User: The target is the UPF0102 protein bplSymb_SCF00608P015 from Pseudomonadota.

Target sequence: MVDKSTNSIQRGRQYEDLALRYLLNQGLVLQARNYRCRWGELDLLMQEQGALVIVEVRYRKNDSYGSAVESVTAKKQSHIVAAAKHYIMTHKINQPIRFDVLAITGDARPDWIKNAF

Starting binder: QLAEFEAKMKLFFKLMPYYMENLEDLTEEEEETPAGKEAKRVARAIDRIFEYFRKEALRRRRLAQ

In silico complex, binder last:
Amino acid sequence: MVDKSTNSIQRGRQYEDLALRYLLNQGLVLQARNYRCRWGELDLLMQEQGALVIVEVRYRKNDSYGSAVESVTAKKQSHIVAAAKHYIMTHKINQPIRFDVLAITGDARPDWIKNAF
Amino acid sequence: QLAEFEAKMKLFFKLMPYYMENLEDLTEEEEETPAGKEAKRVARAIDRIFEYFRKEALRRRRLAQ
Repeated sequence: MVDKSTNSIQRGRQYEDLALRYLLNQGLVLQARNYRCRWGELDLLMQEQGALVIVEVRYRKNDSYGSAVESVTAKKQSHIVAAAKHYIMTHKINQPIRFDVLAITGDARPDWIKNAF
Repeated sequence: QLAEFEAKMKLFFKLMPYYMENLEDLTEEEEETPAGKEAKRVARAIDRIFEYFRKEALRRRRLAQ
């Protein structure tokens, strides 16, 4: 049962690490990563200017895919929002919340869509 | 402004435990009971508070630019 899921996890971690370094270079501060609860999961939770910024990381092999926002389905968005509510409640967050998407296409500079949903 | 945000946060923390205990997955029949109607009211209140949080984050980002 050793399978391609181990390599997929490593690739997912690599994309997430790239996204994190990009956001740090943009001046955001890391608060948490890979938060999971029964309702959903959050990739990166960052701080910017007194707001909690939840960043969904998307990888695209090339630019033939649609917009990064469109790749986050309504169902996925609802799970992200539910997990955010849970995080805020359990971690006593006292800040406004924003949802961003960071799309990584091959080796290109990430496409950062602020307030994507 | 700051006082309003803090009030919304307090209300959010007051309502979230009830929301989590009553779960979102109600049937149409369950929704028509008094308990189901109250759960829907709480869920709508939480959604409105959450929209306020999102608007406030946009406002703070705009003001910081």

Advisor: Every structure and binding effect described here is predicted by computation, not measured.

User: The first trial makes M20I and I46F. Binder M20 rests against the target's W39, H86 and M89, and I46 against its K85. Is this an upgrade over the starting design, our reference?

Advisor: No, it is a predicted downgrade, so the reference stays. The variant has no reliable modelled pose. Branched isoleucine may lack methionine's reach, or phenylalanine may crowd target K85, but the two effects cannot be separated.

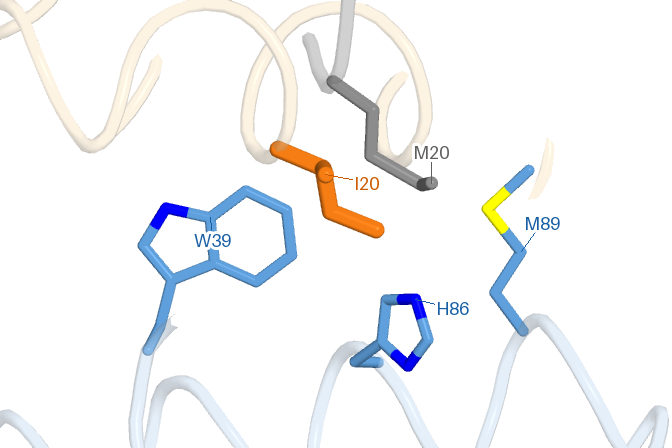
M20I near target W39, H86 and M89, with the old side chain gray, the new one orange and target residues blue. In every panel, a dashed line is a polar contact in that particular model; the description keeps to bonds found in a majority of the models.

User: R54, in the binder's second helix, only grazes target I97, F99 and F117. Would R54Q make binding worse or better?

Advisor: Better, by prediction, and R54Q joins the reference. Q54 lies against target F99, hydrogen bonds to the backbone of F117 and forms a backbone-to-backbone hydrogen bond with I97. A shorter, neutral amide probably suits this partly hydrophobic spot better than a long, charged side chain.

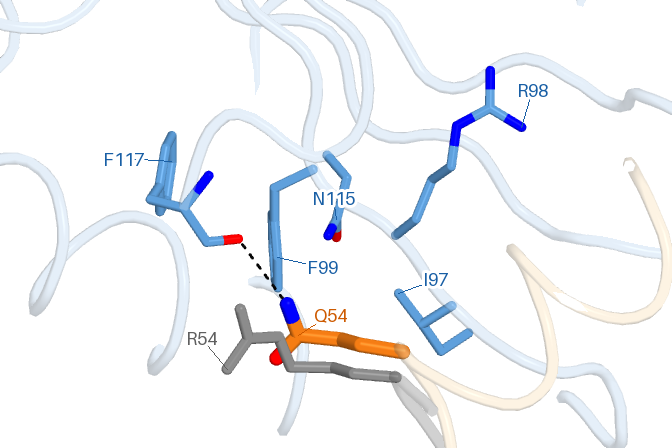
R54Q with target I97, R98, F99, N115 and F117.

User: Next come L11E and P17G in the first helix. L11 has no lasting target contact, while P17 touches target M89. Should I worry that these wreck binding?

Advisor: No, they are expected to enhance it greatly, and both carry forward. E11 makes no steady contact and G17 only brushes M89. Elsewhere, binder M16 gains contact with target H86 and binder E24 hydrogen bonds to it, while binder M20 leaves target W39. Proline disrupts helices, so its removal may let this one settle better, though E11 could also contribute.

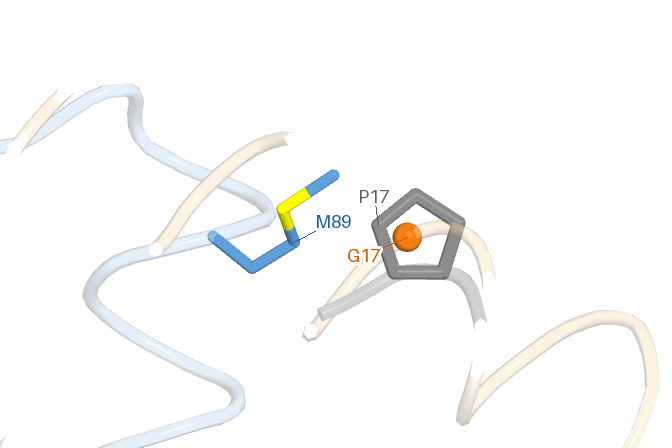
P17G beside target M89.

User: Binder F12 contacts target K85 and I88, and binder F50 sits among V81, A84, K85, I88, I97 and F99. Does F12I with F50M help or hurt?

Advisor: It hurts predicted binding badly, and neither substitution is kept. No dependable pose emerges. Both new side chains are hydrophobic, which suggests that the size and flat shape of one or both rings matter too.

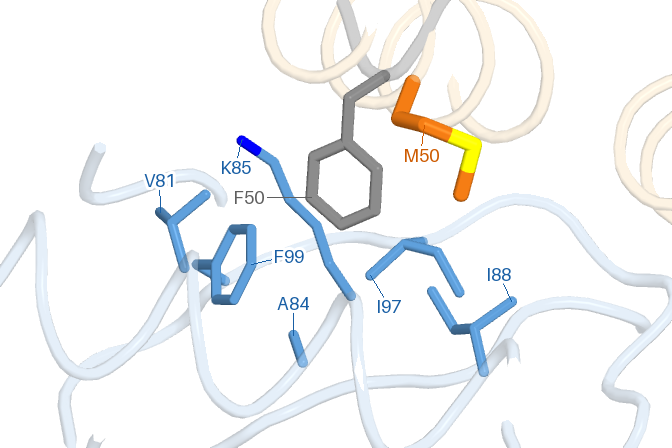
F50M laid onto the earlier pose, with target V81, A84, K85, I88, I97 and F99.

User: In the reference, binder F53 just skims target P96 and I97. Does F53V weaken or strengthen the grip?

Advisor: Neither: the computed grip is essentially unchanged, and F53 stays. V53 settles against both residues. Binder F12 picks up contact with target M89, while binder A57 loses target I97. These changes may offset each other, and a ring seems unnecessary here.

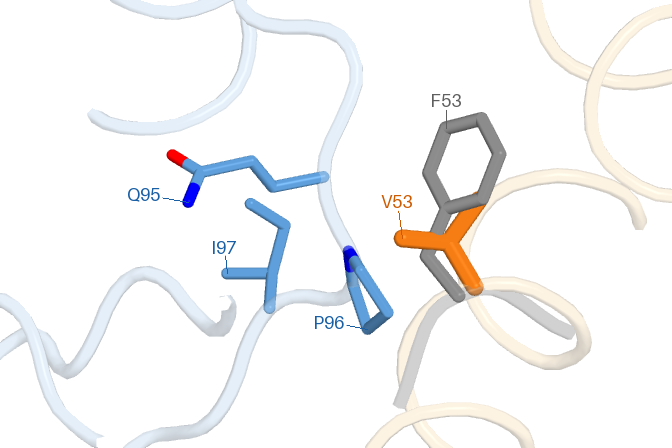
F53V beside target Q95, P96 and I97.

User: Binder D47 forms a salt bridge with target K85, and binder E56 leans on target P96. Where does a variant with D47Q and E56W land relative to the reference?

Advisor: Far below it in predicted binding, so it is set aside. Its placement on the target is uncertain. Neutral glutamine cannot keep the salt bridge, and tryptophan may be too bulky beside P96. Either could account for the drop.

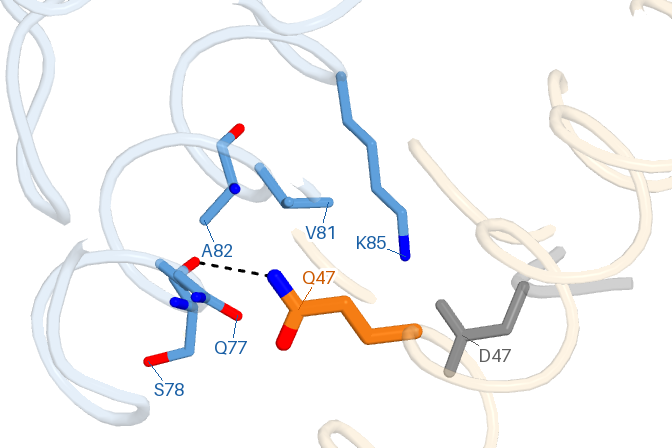
D47Q with target Q77, S78, V81, A82 and K85.

User: E24, in a binder loop, hydrogen bonds to target W39 and H86 and rests on W39. Binder F50 fills the patch around target V81, I88, I97 and F99. Is E24L with F50L an upgrade?

Advisor: No, it is a steep downgrade in the predictions, and the reference holds. There is no trustworthy pose to inspect. Leucine cannot make glutamate's side-chain hydrogen bonds and fills less space than phenylalanine, so both sites may suffer.

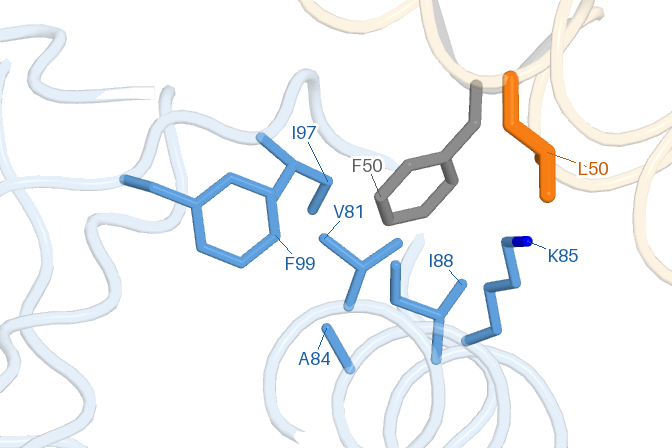
F50L laid onto the earlier pose, with target V81, A84, K85, I88, I97 and F99.

User: Binder F13 lies against target I88, M89 and K92, and binder L58 against target N115. Would F13N with L58Y make binding worse or better?

Advisor: Neither better nor worse, as modelled, so the reference is unchanged. N13 hardly reaches M89 and Y58 hardly reaches N115, while binder F53 gains a backbone hydrogen bond with target I97. That bond may compensate, or F13 may matter less than its contacts suggest.

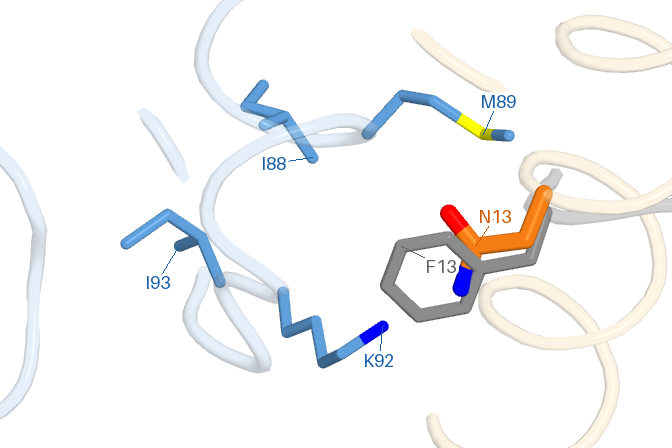
F13N near target I88, M89, K92 and I93.

User: Binder A57 nestles against target P96 and I97. I'm worried A57F might wreck binding. Should I be?

Advisor: Yes, binding is predicted to worsen sharply, so A57 stays. The variant cannot be placed with confidence. Alanine's small methyl group probably lets the helix approach the target closely, leaving no room for a ring.

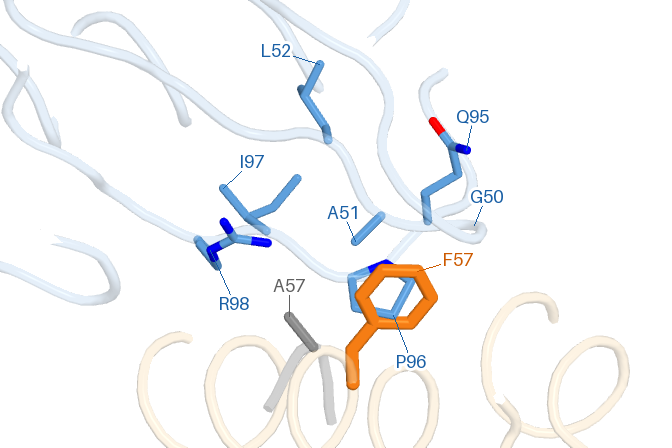
A57F laid onto the earlier pose, with target residues including A51, P96, I97 and R98.

User: Binder F5 covers target N94, Q95 and P96, close to where binder A57 meets P96 and I97. Does F5S with A57E help or hurt?

Advisor: It hurts severely in the predictions, and both are discarded. No convincing pose is found. Serine gives up a broad packing surface, while glutamate puts bulk and charge into an apparently tight space. This fits the A57F result, though F5S may share the blame.

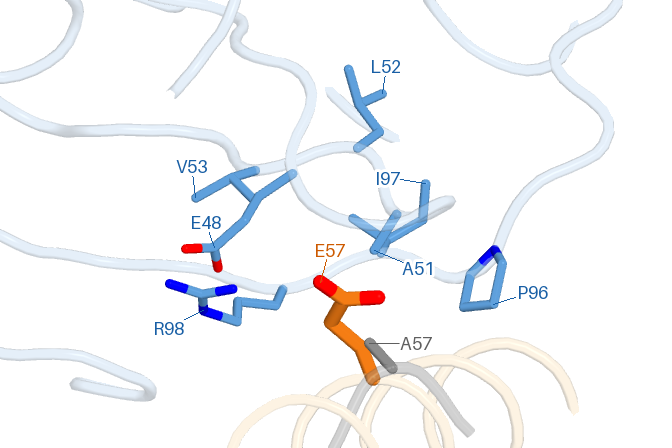
A57E laid onto the earlier pose, with target residues including E48, P96, I97 and R98.

User: Returning to binder E24 and its hydrogen bonds with target W39 and H86, does E24K alone weaken or strengthen the grip?

Advisor: It greatly weakens the predicted grip, so E24 remains. K24 finds no steady partner and the pose shifts. Binder F5 loses target N94, Q95 and P96, while binder M9 picks up Q95 and P96 and binder K10 meets N94. Lysine cannot accept hydrogen bonds as glutamate does, so the loop probably loses an anchor that helps position the whole binder.

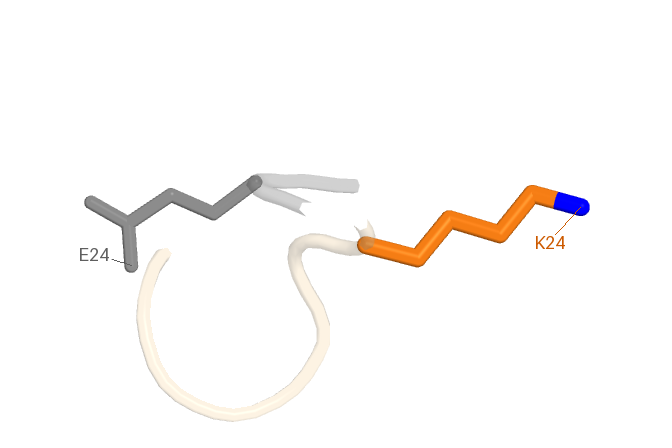
E24K with the old binder laid onto the new pose and no target residue close enough to draw.

User: Binder M9 touches target N94. Binder R61 touches target K114 and sits near the positive charges of both K114 and R98. Where does M9N with R61E land relative to the reference?

Advisor: Above it in predicted binding, making this the new reference. N9 keeps the N94 contact and hydrogen bonds to the backbone of target I93, while E61 hydrogen bonds to target N115. Binder F53 gains packing and a backbone hydrogen bond with target I97, and binder L58 loosens from N115. Relief of charge repulsion and the added hydrogen bonds are plausible reasons, but neither substitution can be credited alone.

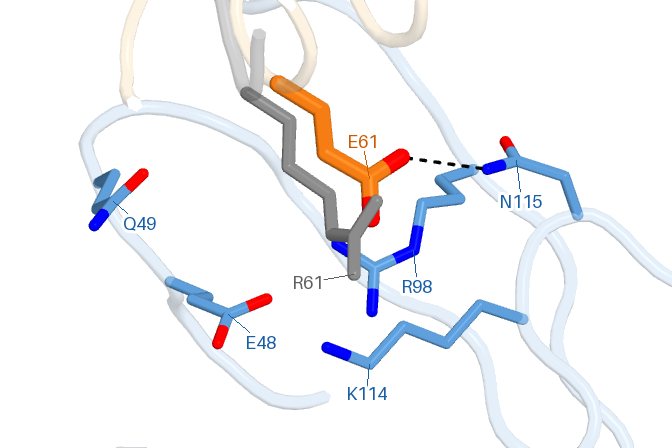
R61E with target E48, Q49, R98, K114 and N115.

User: Binder T27 is in a loop without stable target contact, and L58 now only brushes target N115. Is T27D with L58I an upgrade?

Advisor: No, it is a predicted sideways move, and neither is adopted. D27 also lacks a steady contact, while I58 sits against N115. That extra packing seems to add little.

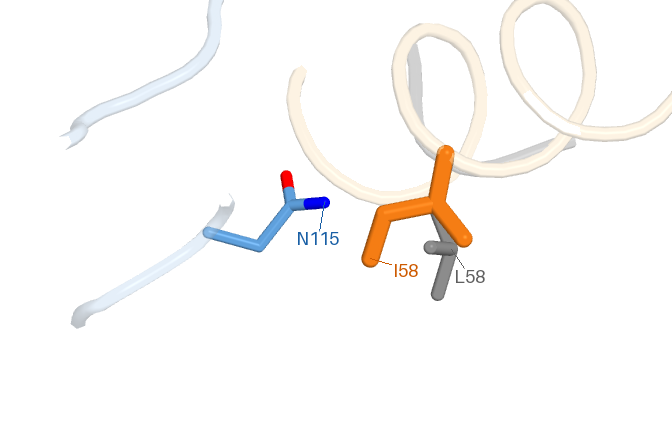
L58I beside target N115.

User: Binder D47 pairs with target K85, and binder A57 fits against target P96 and I97. Would D47S with A57T make binding worse or better?

Advisor: Much worse, by prediction, so the reference stands. The pose is unresolved. Serine removes the charge that pairs with K85, and even threonine may be too large at binder position 57. Both readings agree with earlier trials, but this pair cannot distinguish them.

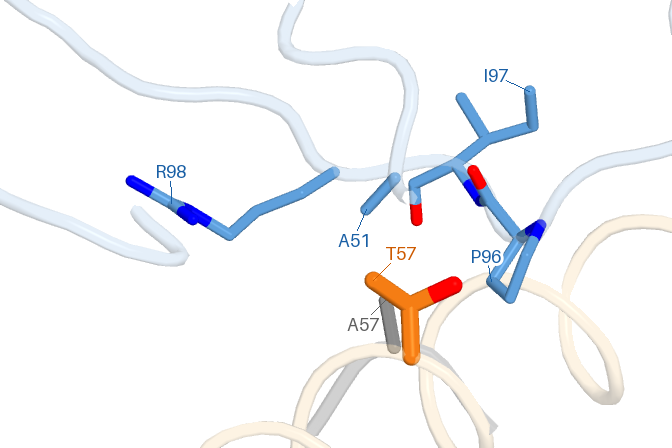
A57T laid onto the earlier pose, with target A51, P96, I97 and R98.

User: Binder F53 touches target I97 and shares a backbone hydrogen bond with it, while binder L58 grazes target N115. Should I worry about F53M with L58I?

Advisor: Yes, binding is expected to worsen, and the pair is dropped. M53 keeps both I97 interactions and I58 contacts N115, but binder E61 loses its hydrogen bond to N115. That loss may contribute. Since L58I and a different substitution at position 53 are tolerated in other variants, the cause remains unclear.

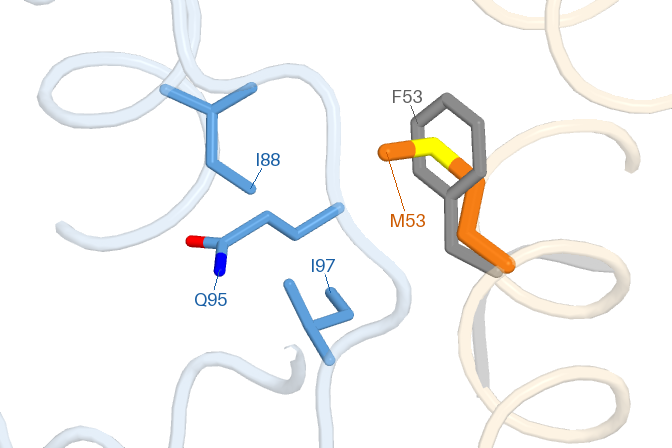
F53M near target I88, Q95 and I97.

User: Binder M16 lies across target K85, H86 and M89, whereas L58 scarcely meets target N115. Does M16I with L58A help or hurt?

Advisor: It hurts predicted binding heavily, and neither is kept. No reliable pose results. Isoleucine may fail to follow the target helix as flexible methionine does. Position 58 accepts other changes, which points toward M16I, although that substitution is not tested alone.

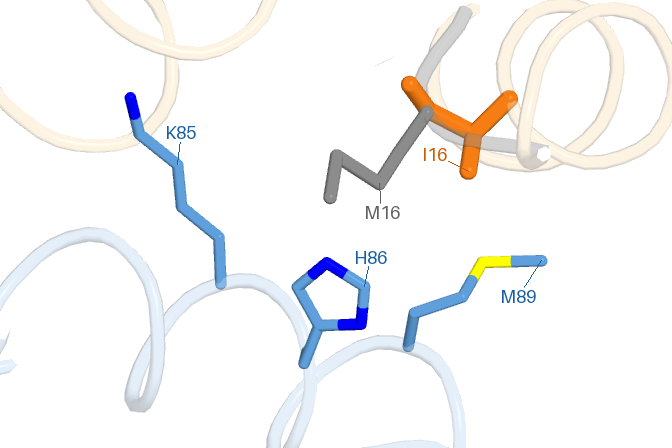
M16I laid onto the earlier pose, with target K85, H86 and M89.

User: Which design is best overall, and what does this target want from a binder?

Advisor: The best carries M9N, L11E, P17G, R54Q and R61E. It is predicted to bind far better than the start, with a confidently modelled interface.

Its sequence: QLAEFEAKNKEFFKLMGYYMENLEDLTEEEEETPAGKEAKRVARAIDRIFEYFQKEALRRERLAQ

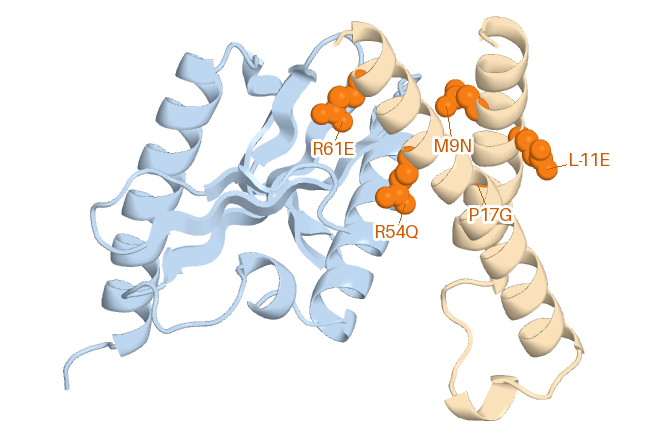
The final complex, with the target pale blue, the binder pale orange and side chains that differ from the start as orange spheres.

The predictions favor a hydrophobic center, with binder F50 spanning the target's helix (V81, K85, I88) and strand (I97, F99). Binder F12, M16, M20 and I46 line that helix from K85 to M89, and F5 covers target N94 to P96. Support for these aromatic and aliphatic side chains comes from paired substitutions, so their individual importance is uncertain.

Around that center, they favor acidic binder residues: E24 toward target W39 and H86, D47 toward K85, and E61 toward N115, near the positive R98 and K114. Binder D25 also forms a modelled salt bridge with target R38, though it is never varied. Neutral amides at binder positions 54 and 9 reach the target backbone at F117 and I93, and small alanine suits position 57.

Binder positions 13, 53 and 58 appear more forgiving, within limits. The predictions argue most directly against bulk at 57, lysine at 24 and arginine at 54. Less directly, they disfavor proline at 17, positive charge at 61, and giving up the ring at 50 or the acid at 47.